# Side-chain replacements in a nanobody against a pathogenicity island protein

The starting design is a 115-residue nanobody, modelled against the strands of a pathogenicity island protein from Ureibacillus sinduriensis, possibly a single domain of it. Every structure and binding outcome here comes from prediction, and nothing has been measured.

Target sequence: MEALEHDEMARVNGLLIGITGLLYTCSVNRNSAVYIELINNEWVAWSETYESHKRNKYIKSKTIASGSTFEYVLSKLKRYLENIKKNAFALKR

Starting nanobody: EVQLVESGGGLVQAGESLRLSCAASGSTSPINLMGWYRQPPGKQREGVAAIIGTGTAFYAESVKGRFAISKANAKNTVYLQMNSLRPEDTAVYYCKVIVDMKEYWGQGTQVTVSS

Computed backbone of the complex, before any changes:
Amino acid sequence: MEALEHDEMARVNGLLIGITGLLYTCSVNRNSAVYIELINNEWVAWSETYESHKRNKYIKSKTIASGSTFEYVLSKLKRYLENIKKNAFALKR
Amino acid sequence: EVQLVESGGGLVQAGESLRLSCAASGSTSPINLMGWYRQPPGKQREGVAAIIGTGTAFYAESVKGRFAISKANAKNTVYLQMNSLRPEDTAVYYCKVIVDMKEYWGQGTQVTVSS
Repeated sequence: MEALEHDEMARVNGLLIGITGLLYTCSVNRNSAVYIELINNEWVAWSETYESHKRNKYIKSKTIASGSTFEYVLSKLKRYLENIKKNAFALKR
Repeated sequence: EVQLVESGGGLVQAGESLRLSCAASGSTSPINLMGWYRQPPGKQREGVAAIIGTGTAFYAESVKGRFAISKANAKNTVYLQMNSLRPEDTAVYYCKVIVDMKEYWGQGTQVTVSS
């Protein structure tokens, strides 16, 4: 079934299953995570980052991609994650 | 290392309500997702509801309009309010949290709905 195929694609690409066919996630670092959700027949990927300023805590959200297929949005999310990894590696030099 | 303590299960008649709770302790990082999952007798475990950092809630179609997930951030506690219960809601209910690339599961609590 298609929802189980999405679960498998997510697992192969390092995501954990929130709810089968609906929600997937992984951590980016200690303070941020990414999500893929199906809403109104559209797939949306976004990131959430926990920040604090003078004891005030907030969550900043940033849309990464949206589209009609899971495969498209997953590919965009993978590219986003790879770019973060490349930037982190370069900064260690 | 995260520890989960679940409570609130039991035996009820169809149409009644129950409230499950799950307290998470031991995390030094923000919890990315807290959720409830159930395993009906003789079936695979399935997702019921999840809530993420912004407070956005997600539900399986079979429970929409009857169940409500919420969280108390100061307590790292997630709740599942289960209204209008049906015999097919009978299952072991598990709490899960996702933090720092890891899944942590509770021990499970039995919910039984008699007709």

Residues are numbered sequentially along each chain, without an antibody numbering scheme.

In the binder's CDR1, Pro30 rests on target Tyr50 and Leu33 on target Leu23. Binder Asn32 hydrogen-bonds to the target's Ser27, touches its Ala33 and bonds through the backbone to its Tyr35.

In CDR2, binder Ala50 meets target Ile19, binder Ile52 lies against target Tyr35 and Trp46, and binder Phe58 covers target Leu23 and Glu37. Binder Thr54 hydrogen-bonds to target Glu48 and touches target Ile59.

The binder's framework Tyr37 and CDR3 Lys96 bond to the target backbone at Gly18 and Ile17, respectively. Further along CDR3, Ile98 and Glu103 lean on target Leu16, while the backbones of Asp100 and Met101 bond to target Ser27.

Each round makes replacements in the binder and compares the result with the baseline, the best design so far.

## Round 1: Glycine in place of Glu103

With glycine in place of Glu103, predicted affinity falls far below the baseline. The CDR3 glutamate lies against target Leu16, whereas the variant cannot be placed on the target with confidence. Glycine removes the side chain and loosens the backbone, and either effect could be responsible. Glu103 stays.

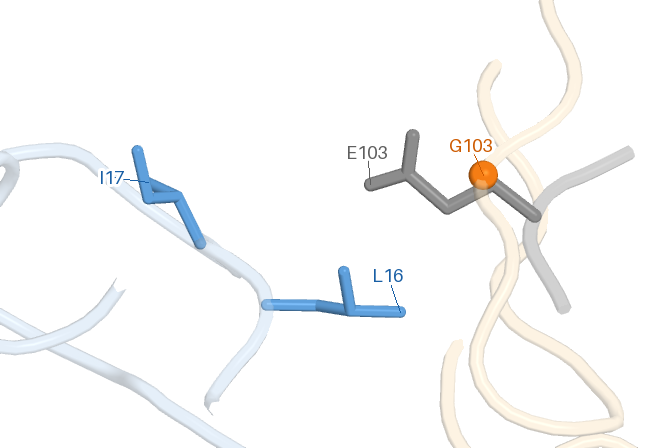
Glycine in place of Glu103 near target Leu16 and Ile17, with the old side chain gray, the new residue orange and the target's residues blue. In every panel, a dashed line is a polar contact in that particular model; the text goes by what most predictions agree on, which may be fewer bonds.

## Round 2: Methionine in place of Leu33

For the binder carrying methionine in place of Leu33, predicted association is disfavored relative to the baseline. This CDR1 position trades contact with target Leu23 for target Gly18. Binder Tyr37 stops resting on that glycine, and binder Ile52 leaves target Trp46. Branched leucine seems to fit this hydrophobic spot better than a flexible, unbranched chain, and it remains.

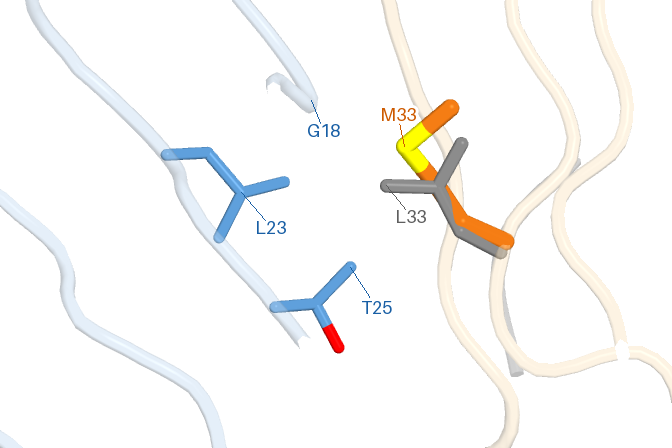
Methionine in place of Leu33, with target Gly18, Leu23 and Thr25.

## Round 3: Tryptophan in place of Met101

The predicted verdict on tryptophan in place of Met101 is steady binding. In CDR3, methionine touches target Cys26 and Ser27. Tryptophan keeps the backbone bond to Ser27, adds a bond to that residue's backbone, and gives up Cys26 for target Val28 and Asn29. The gains and losses may cancel, and the baseline keeps methionine.

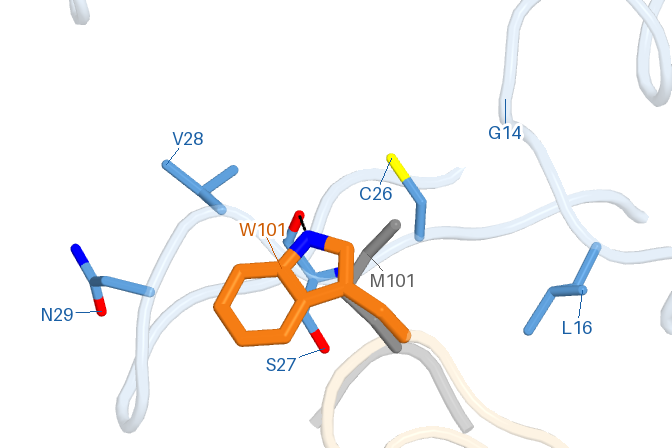
Tryptophan in place of Met101, with target Cys26, Ser27, Val28 and Asn29.

## Round 4: Valine in place of Ile52

Given valine in place of Ile52, modelled binding rises. One carbon smaller, valine holds on to target Tyr35 but lets go of target Trp46, which binder Phe58 now reaches. The backbone of binder Gly53 gains a hydrogen bond to target Glu48, although binder Tyr37 no longer rests on target Gly18. The smaller side chain plausibly lets CDR2 settle closer. Val52 joins the baseline.

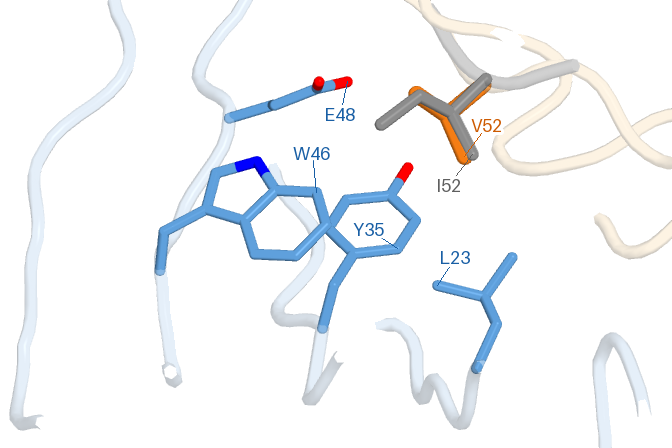
Valine in place of Ile52, with target Tyr35, Trp46 and Glu48.

## Round 5: Leucine in place of Pro30, arginine in place of Tyr59

Leucine in place of Pro30 and arginine in place of Tyr59 together bring no real departure from the baseline's predicted affinity. In CDR1, leucine keeps proline's contact with target Tyr50, adds target Asn31 and Ser32, and forms a backbone-to-backbone bond with target Arg30. In CDR2, arginine only grazes target Ile19 and Leu22, as tyrosine does. The added contacts may be worth little, or one replacement may offset the other. Neither is kept.

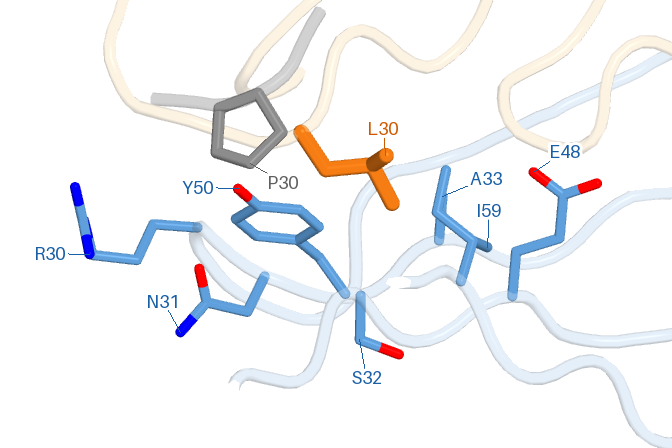
Leucine in place of Pro30, with target Arg30, Asn31, Ser32 and Tyr50.

## Round 6: Methionine in place of Val52, tyrosine in place of Phe58

Methionine in place of Val52, combined with tyrosine in place of Phe58, is predicted to weaken binding greatly. In the baseline, these CDR2 residues cover target Tyr35, Leu23, Glu37 and Trp46. The variant yields no reliable bound arrangement. Both side chains grow, so crowding is plausible, but the blame cannot be divided. Both replacements are dropped.

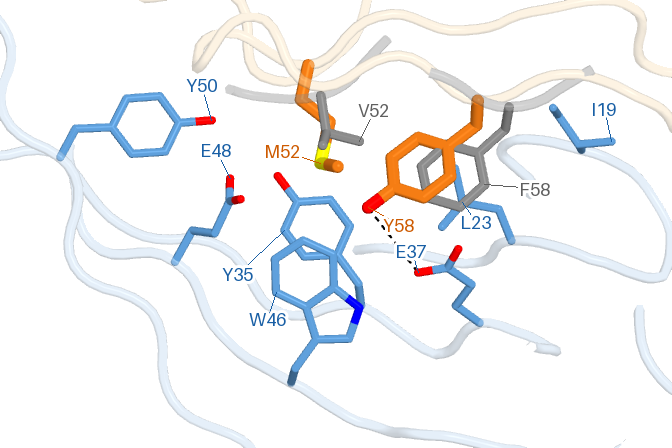
Methionine in place of Val52 and tyrosine in place of Phe58, with target Leu23, Tyr35, Glu37 and Trp46.

## Round 7: Tyrosine in place of Thr28, valine in place of Ala50

With tyrosine in place of Thr28 and valine in place of Ala50, the baseline's predicted affinity is retained. The CDR1 threonine only brushes target Arg30, and tyrosine finds no lasting partner. In CDR2, valine meets target Ile19 just as alanine does. The extra bulk appears to be tolerated without adding anything useful, and the baseline stands.

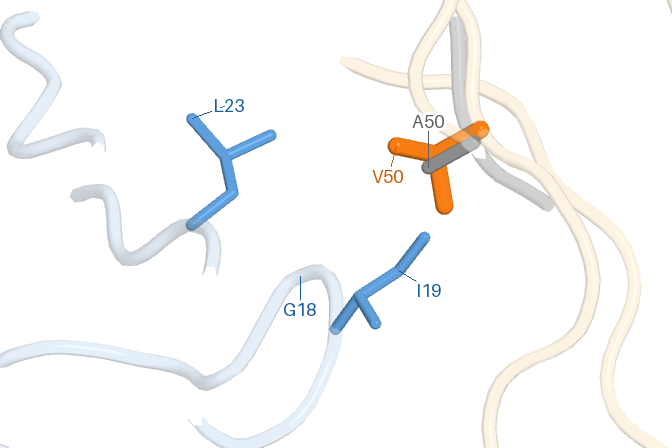
Valine in place of Ala50, with target Gly18, Ile19 and Leu23.

## Round 8: Tyrosine in place of Ser29, methionine in place of Glu103

For the binder carrying tyrosine in place of Ser29 and methionine in place of Glu103, predicted association is strongly disfavored. The CDR1 tyrosine lies against target Arg30 and hydrogen-bonds to it, where serine hardly reaches. Methionine preserves the contact with target Leu16, so the contacts do not explain the loss. Round 1 casts suspicion on removing the glutamate, without clearing the tyrosine. Neither goes forward.

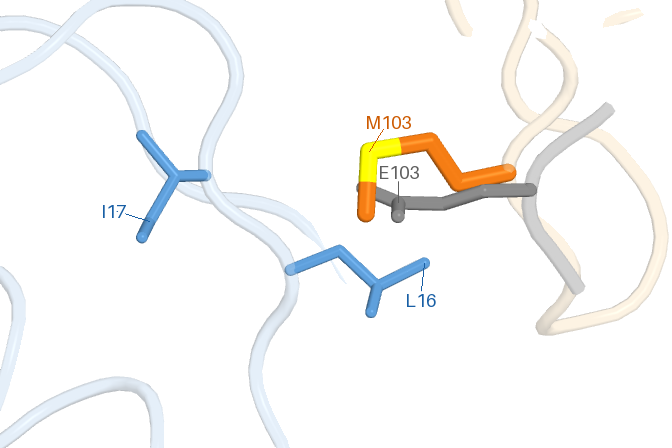
Methionine in place of Glu103, with target Leu16 and Ile17.

## Round 9: Tyrosine in place of Thr54, histidine in place of Asp100

The computed verdict on tyrosine in place of Thr54 with histidine in place of Asp100 is much worse binding. By now, threonine bonds to target Glu48 through both side chain and backbone, whereas tyrosine keeps only the contact with target Ile59. Histidine touches target Arg30 but loses aspartate's backbone bond to target Ser27. A small hydroxyl side chain suits a carboxylate, so losing it is a likely cost, though both loops give up bonds. The pair is discarded.

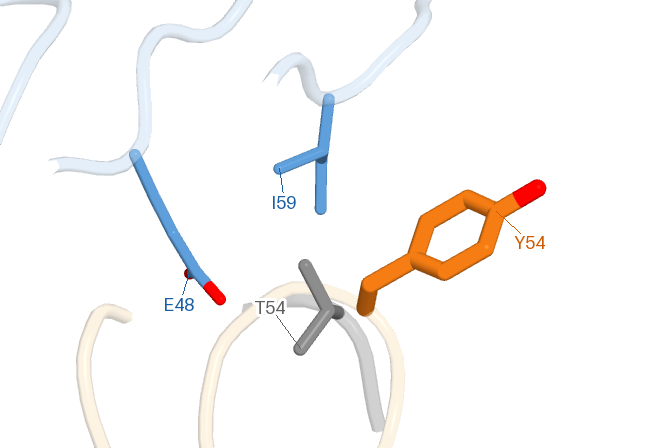
Tyrosine in place of Thr54, with target Glu48 and Ile59.

## Round 10: Leucine in place of Ile31

Given leucine in place of Ile31, predicted binding stays level. Isoleucine scarcely meets target Tyr50, while leucine nestles among the target's Asn31, Ser32, Glu48, Tyr50 and Ile59. Binder Val52 also reaches target Trp46. However, binder Asn32 loses its hold on target Ser27, Ala33 and Tyr35. CDR1 seems to exchange one foothold for another, and Ile31 stays.

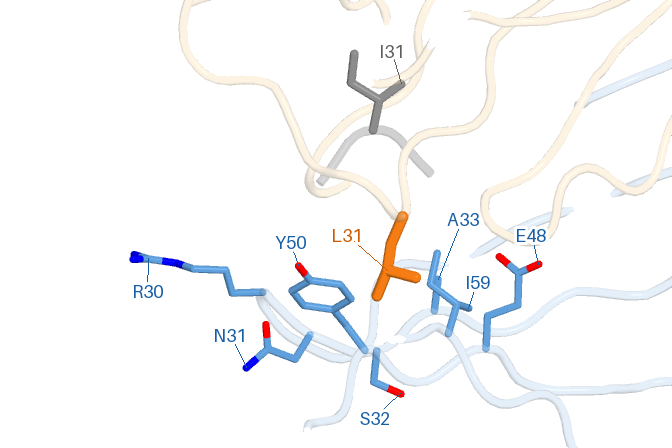
Leucine in place of Ile31, with the old binder laid onto the new pose near target Asn31, Ser32, Glu48, Tyr50 and Ile59.

## Round 11: Valine in place of Glu103

Valine in place of Glu103 brings a steep decline in predicted affinity. Both residues touch target Leu16, so the contacts again offer no explanation. This time the replacement is alone, which shows that a hydrophobic contact there is not enough in the model. Taken with glycine and methionine, it suggests that glutamate's charge or polar tip matters. Glu103 is retained.

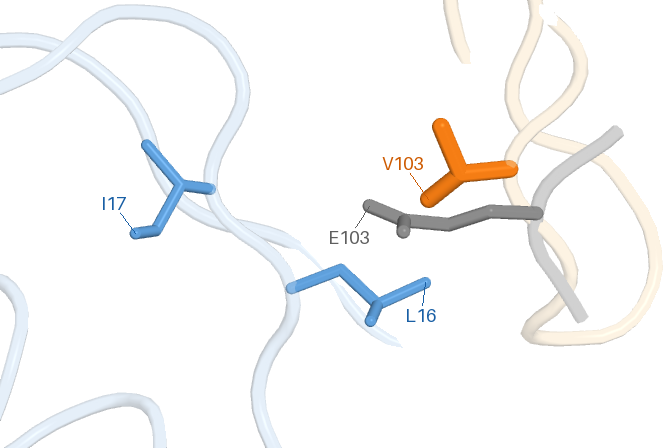
Valine in place of Glu103, with target Leu16 and Ile17.

## Round 12: Phenylalanine in place of Tyr59

Phenylalanine in place of Tyr59 is predicted to weaken binding. Only a hydroxyl disappears, and both rings merely skim target Ile19 and Leu22, leaving the result unexplained by contacts. Since arginine passes without loss in the round 5 pair, this CDR2 position may prefer a polar end. Tyr59 remains.

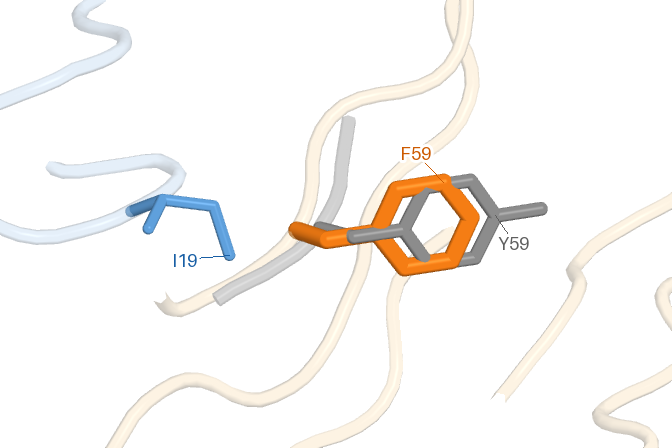
Phenylalanine in place of Tyr59, with target Ile19.

## Round 13: Glutamine in place of Asn32

With glutamine in place of Asn32, predicted affinity improves over the baseline. Glutamine preserves asparagine's interactions with target Ser27, Ala33 and Tyr35 and adds a hydrogen bond to target Thr25. Its extra methylene probably lets the same amide group span the neighboring hydroxyls on that strand. Gln32 is carried forward alongside Val52.

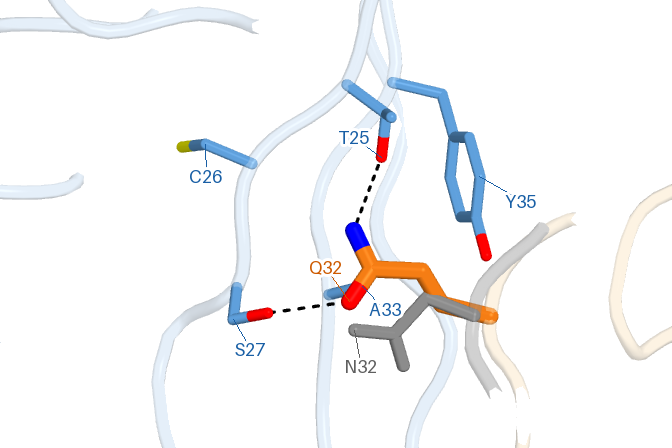
Glutamine in place of Asn32, with target Thr25, Ser27, Ala33 and Tyr35.

## Round 14: Threonine in place of Asp100, isoleucine in place of Glu103

For the binder carrying threonine in place of Asp100 and isoleucine in place of Glu103, modelled association is far less favorable. Aspartate only grazes target Ser27 in this baseline, as does threonine, and isoleucine still meets target Leu16. These unchanged contacts reveal no cause. The result fits the earlier losses at position 103, though threonine could contribute. Both are set aside.

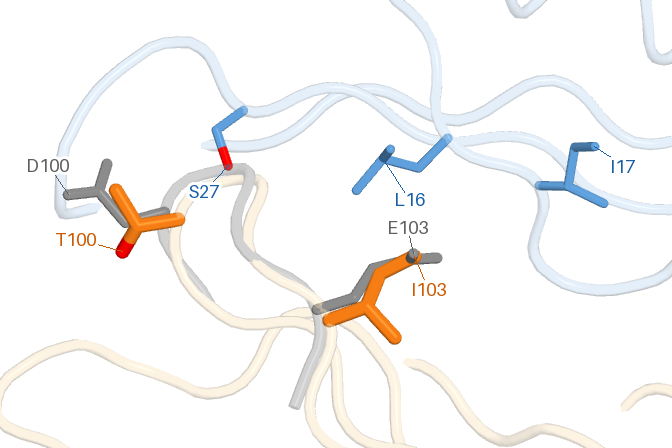
Threonine in place of Asp100 and isoleucine in place of Glu103, with target Leu16, Ile17 and Ser27.

## Round 15: Asparagine in place of Asp100, glutamine in place of Met101

The predicted verdict on asparagine in place of Asp100 with glutamine in place of Met101 is improved binding. Asparagine sheds a negative charge and stays peripheral, brushing target Ser27, Asn29 and Arg30. Glutamine touches target Leu16 and Cys26, as methionine does in the baseline, and bonds to the target backbone at Gly14 and Ser27. Binder Gln32 loses its bond to Ser27 but settles against target Thr25.

An amide can pair with backbone groups in a way methionine's side chain cannot, a plausible source of the gain, although this round cannot separate the replacements. Both enter the baseline.

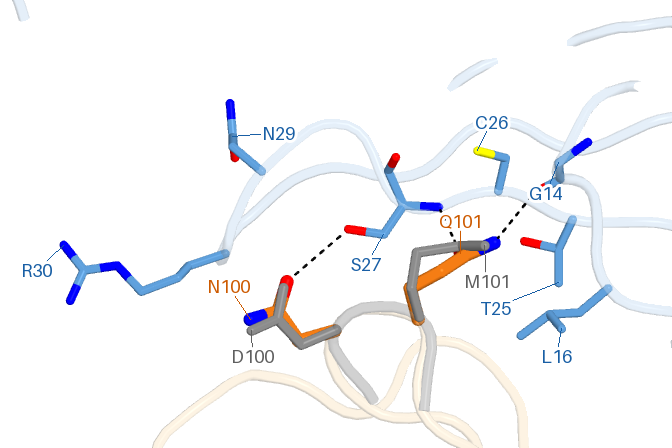
Asparagine in place of Asp100 and glutamine in place of Met101, with target Gly14, Leu16, Cys26, Ser27 and Arg30.

## Round 16: Leucine in place of Ile98

Given leucine in place of Ile98, computed binding holds level. This CDR3 side chain shifts from target Leu16 to target Ser27. Binder Gln32 leaves target Thr25 and bonds instead to Ser27 and the backbone of target Asn29, while binder Ile31 gains a backbone bond to target Tyr50. The two arrangements appear comparable, and Ile98 stays.

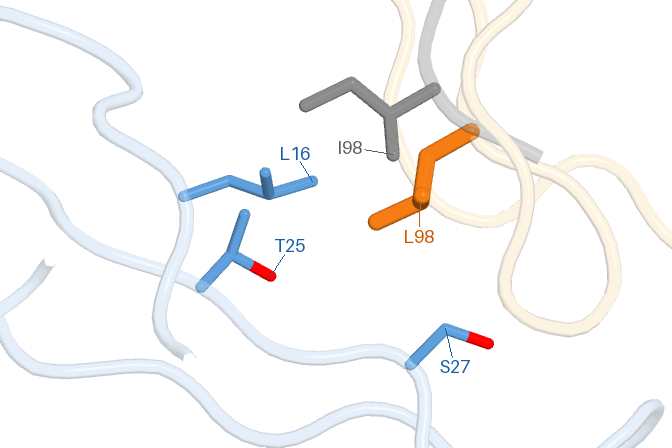
Leucine in place of Ile98, with target Leu16, Thr25 and Ser27.

## Round 17: Tyrosine in place of Asn100

Tyrosine in place of Asn100 makes no appreciable difference to predicted affinity. The ring lies against target Ser27, Asn29 and Arg30, which asparagine only brushes. Covering this polar edge apparently earns little, so the baseline keeps Asn100.

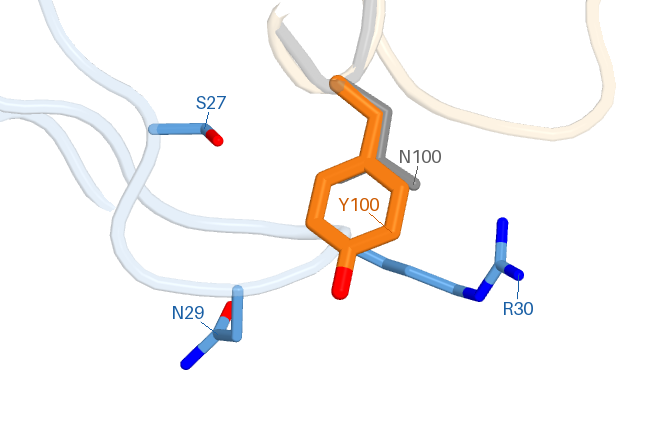
Tyrosine in place of Asn100, with target Ser27, Asn29 and Arg30.

## Round 18: Isoleucine in place of Gln101

Isoleucine in place of Gln101 is predicted to weaken binding. The bonds to the target backbone at Gly14 and Ser27 vanish, as does the contact with target Cys26, and isoleucine hardly reaches target Leu16 or Ser27. Binder Gln32 and Asn100 pick up bonds to Ser27, apparently without compensating. This supports a role for glutamine's reach and amide, and Gln101 stays.

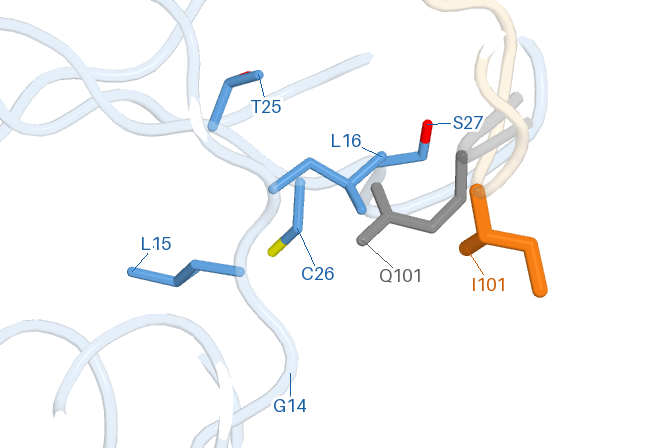
Isoleucine in place of Gln101, with target Gly14, Leu16, Cys26 and Ser27.

## The resulting design and what the target favors

The best design is the round 15 baseline, carrying Gln32, Val52, Asn100 and Gln101. It is predicted to bind far better than the starting nanobody, with a confidently modelled interface.

Final nanobody: EVQLVESGGGLVQAGESLRLSCAASGSTSPIQLMGWYRQPPGKQREGVAAIVGTGTAFYAESVKGRFAISKANAKNTVYLQMNSLRPEDTAVYYCKVIVNQKEYWGQGTQVTVSS

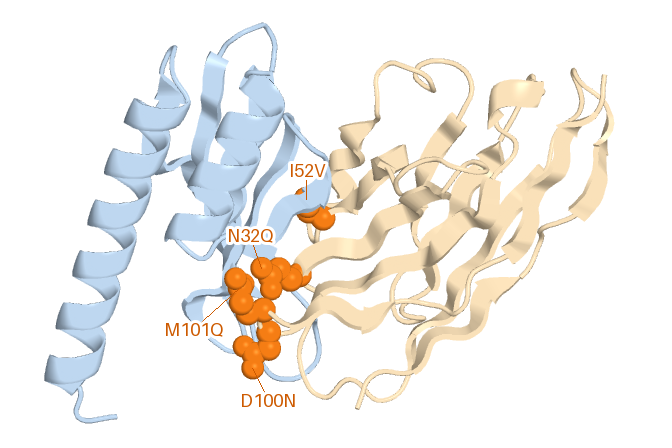
The whole final complex, with the target pale blue, the binder pale orange and the side chains that differ from the start as orange spheres.

The predictions favor long, neutral amides where the target offers hydrogen-bond partners: binder Gln32 at target Thr25, and binder Gln101 at the backbone of target Gly14 and Ser27. They also favor compact hydrophobic contacts, with binder Leu33 on target Leu23 and binder Val52 on target Tyr35. Nearby, binder Phe58 covers target Leu23 and Trp46, and the small, polar binder Thr54 engages target Glu48, although neither is varied alone. Binder Tyr37 and Lys96 bond to the target backbone in both the starting and final designs but are untested.

Above all, the predictions favor keeping binder Glu103, since every variant lacking it fares far worse, even when the contact with target Leu16 survives. They also argue against methionine at binder position 33, phenylalanine at 59, isoleucine at 101, enlarging 52 and 58 together, and tyrosine at 54 paired with histidine at 100. Extra contact from binder positions 30, 31 or 100 brings no predicted gain in the variants tried, so well-placed polar groups and a close fit look more valuable than added bulk.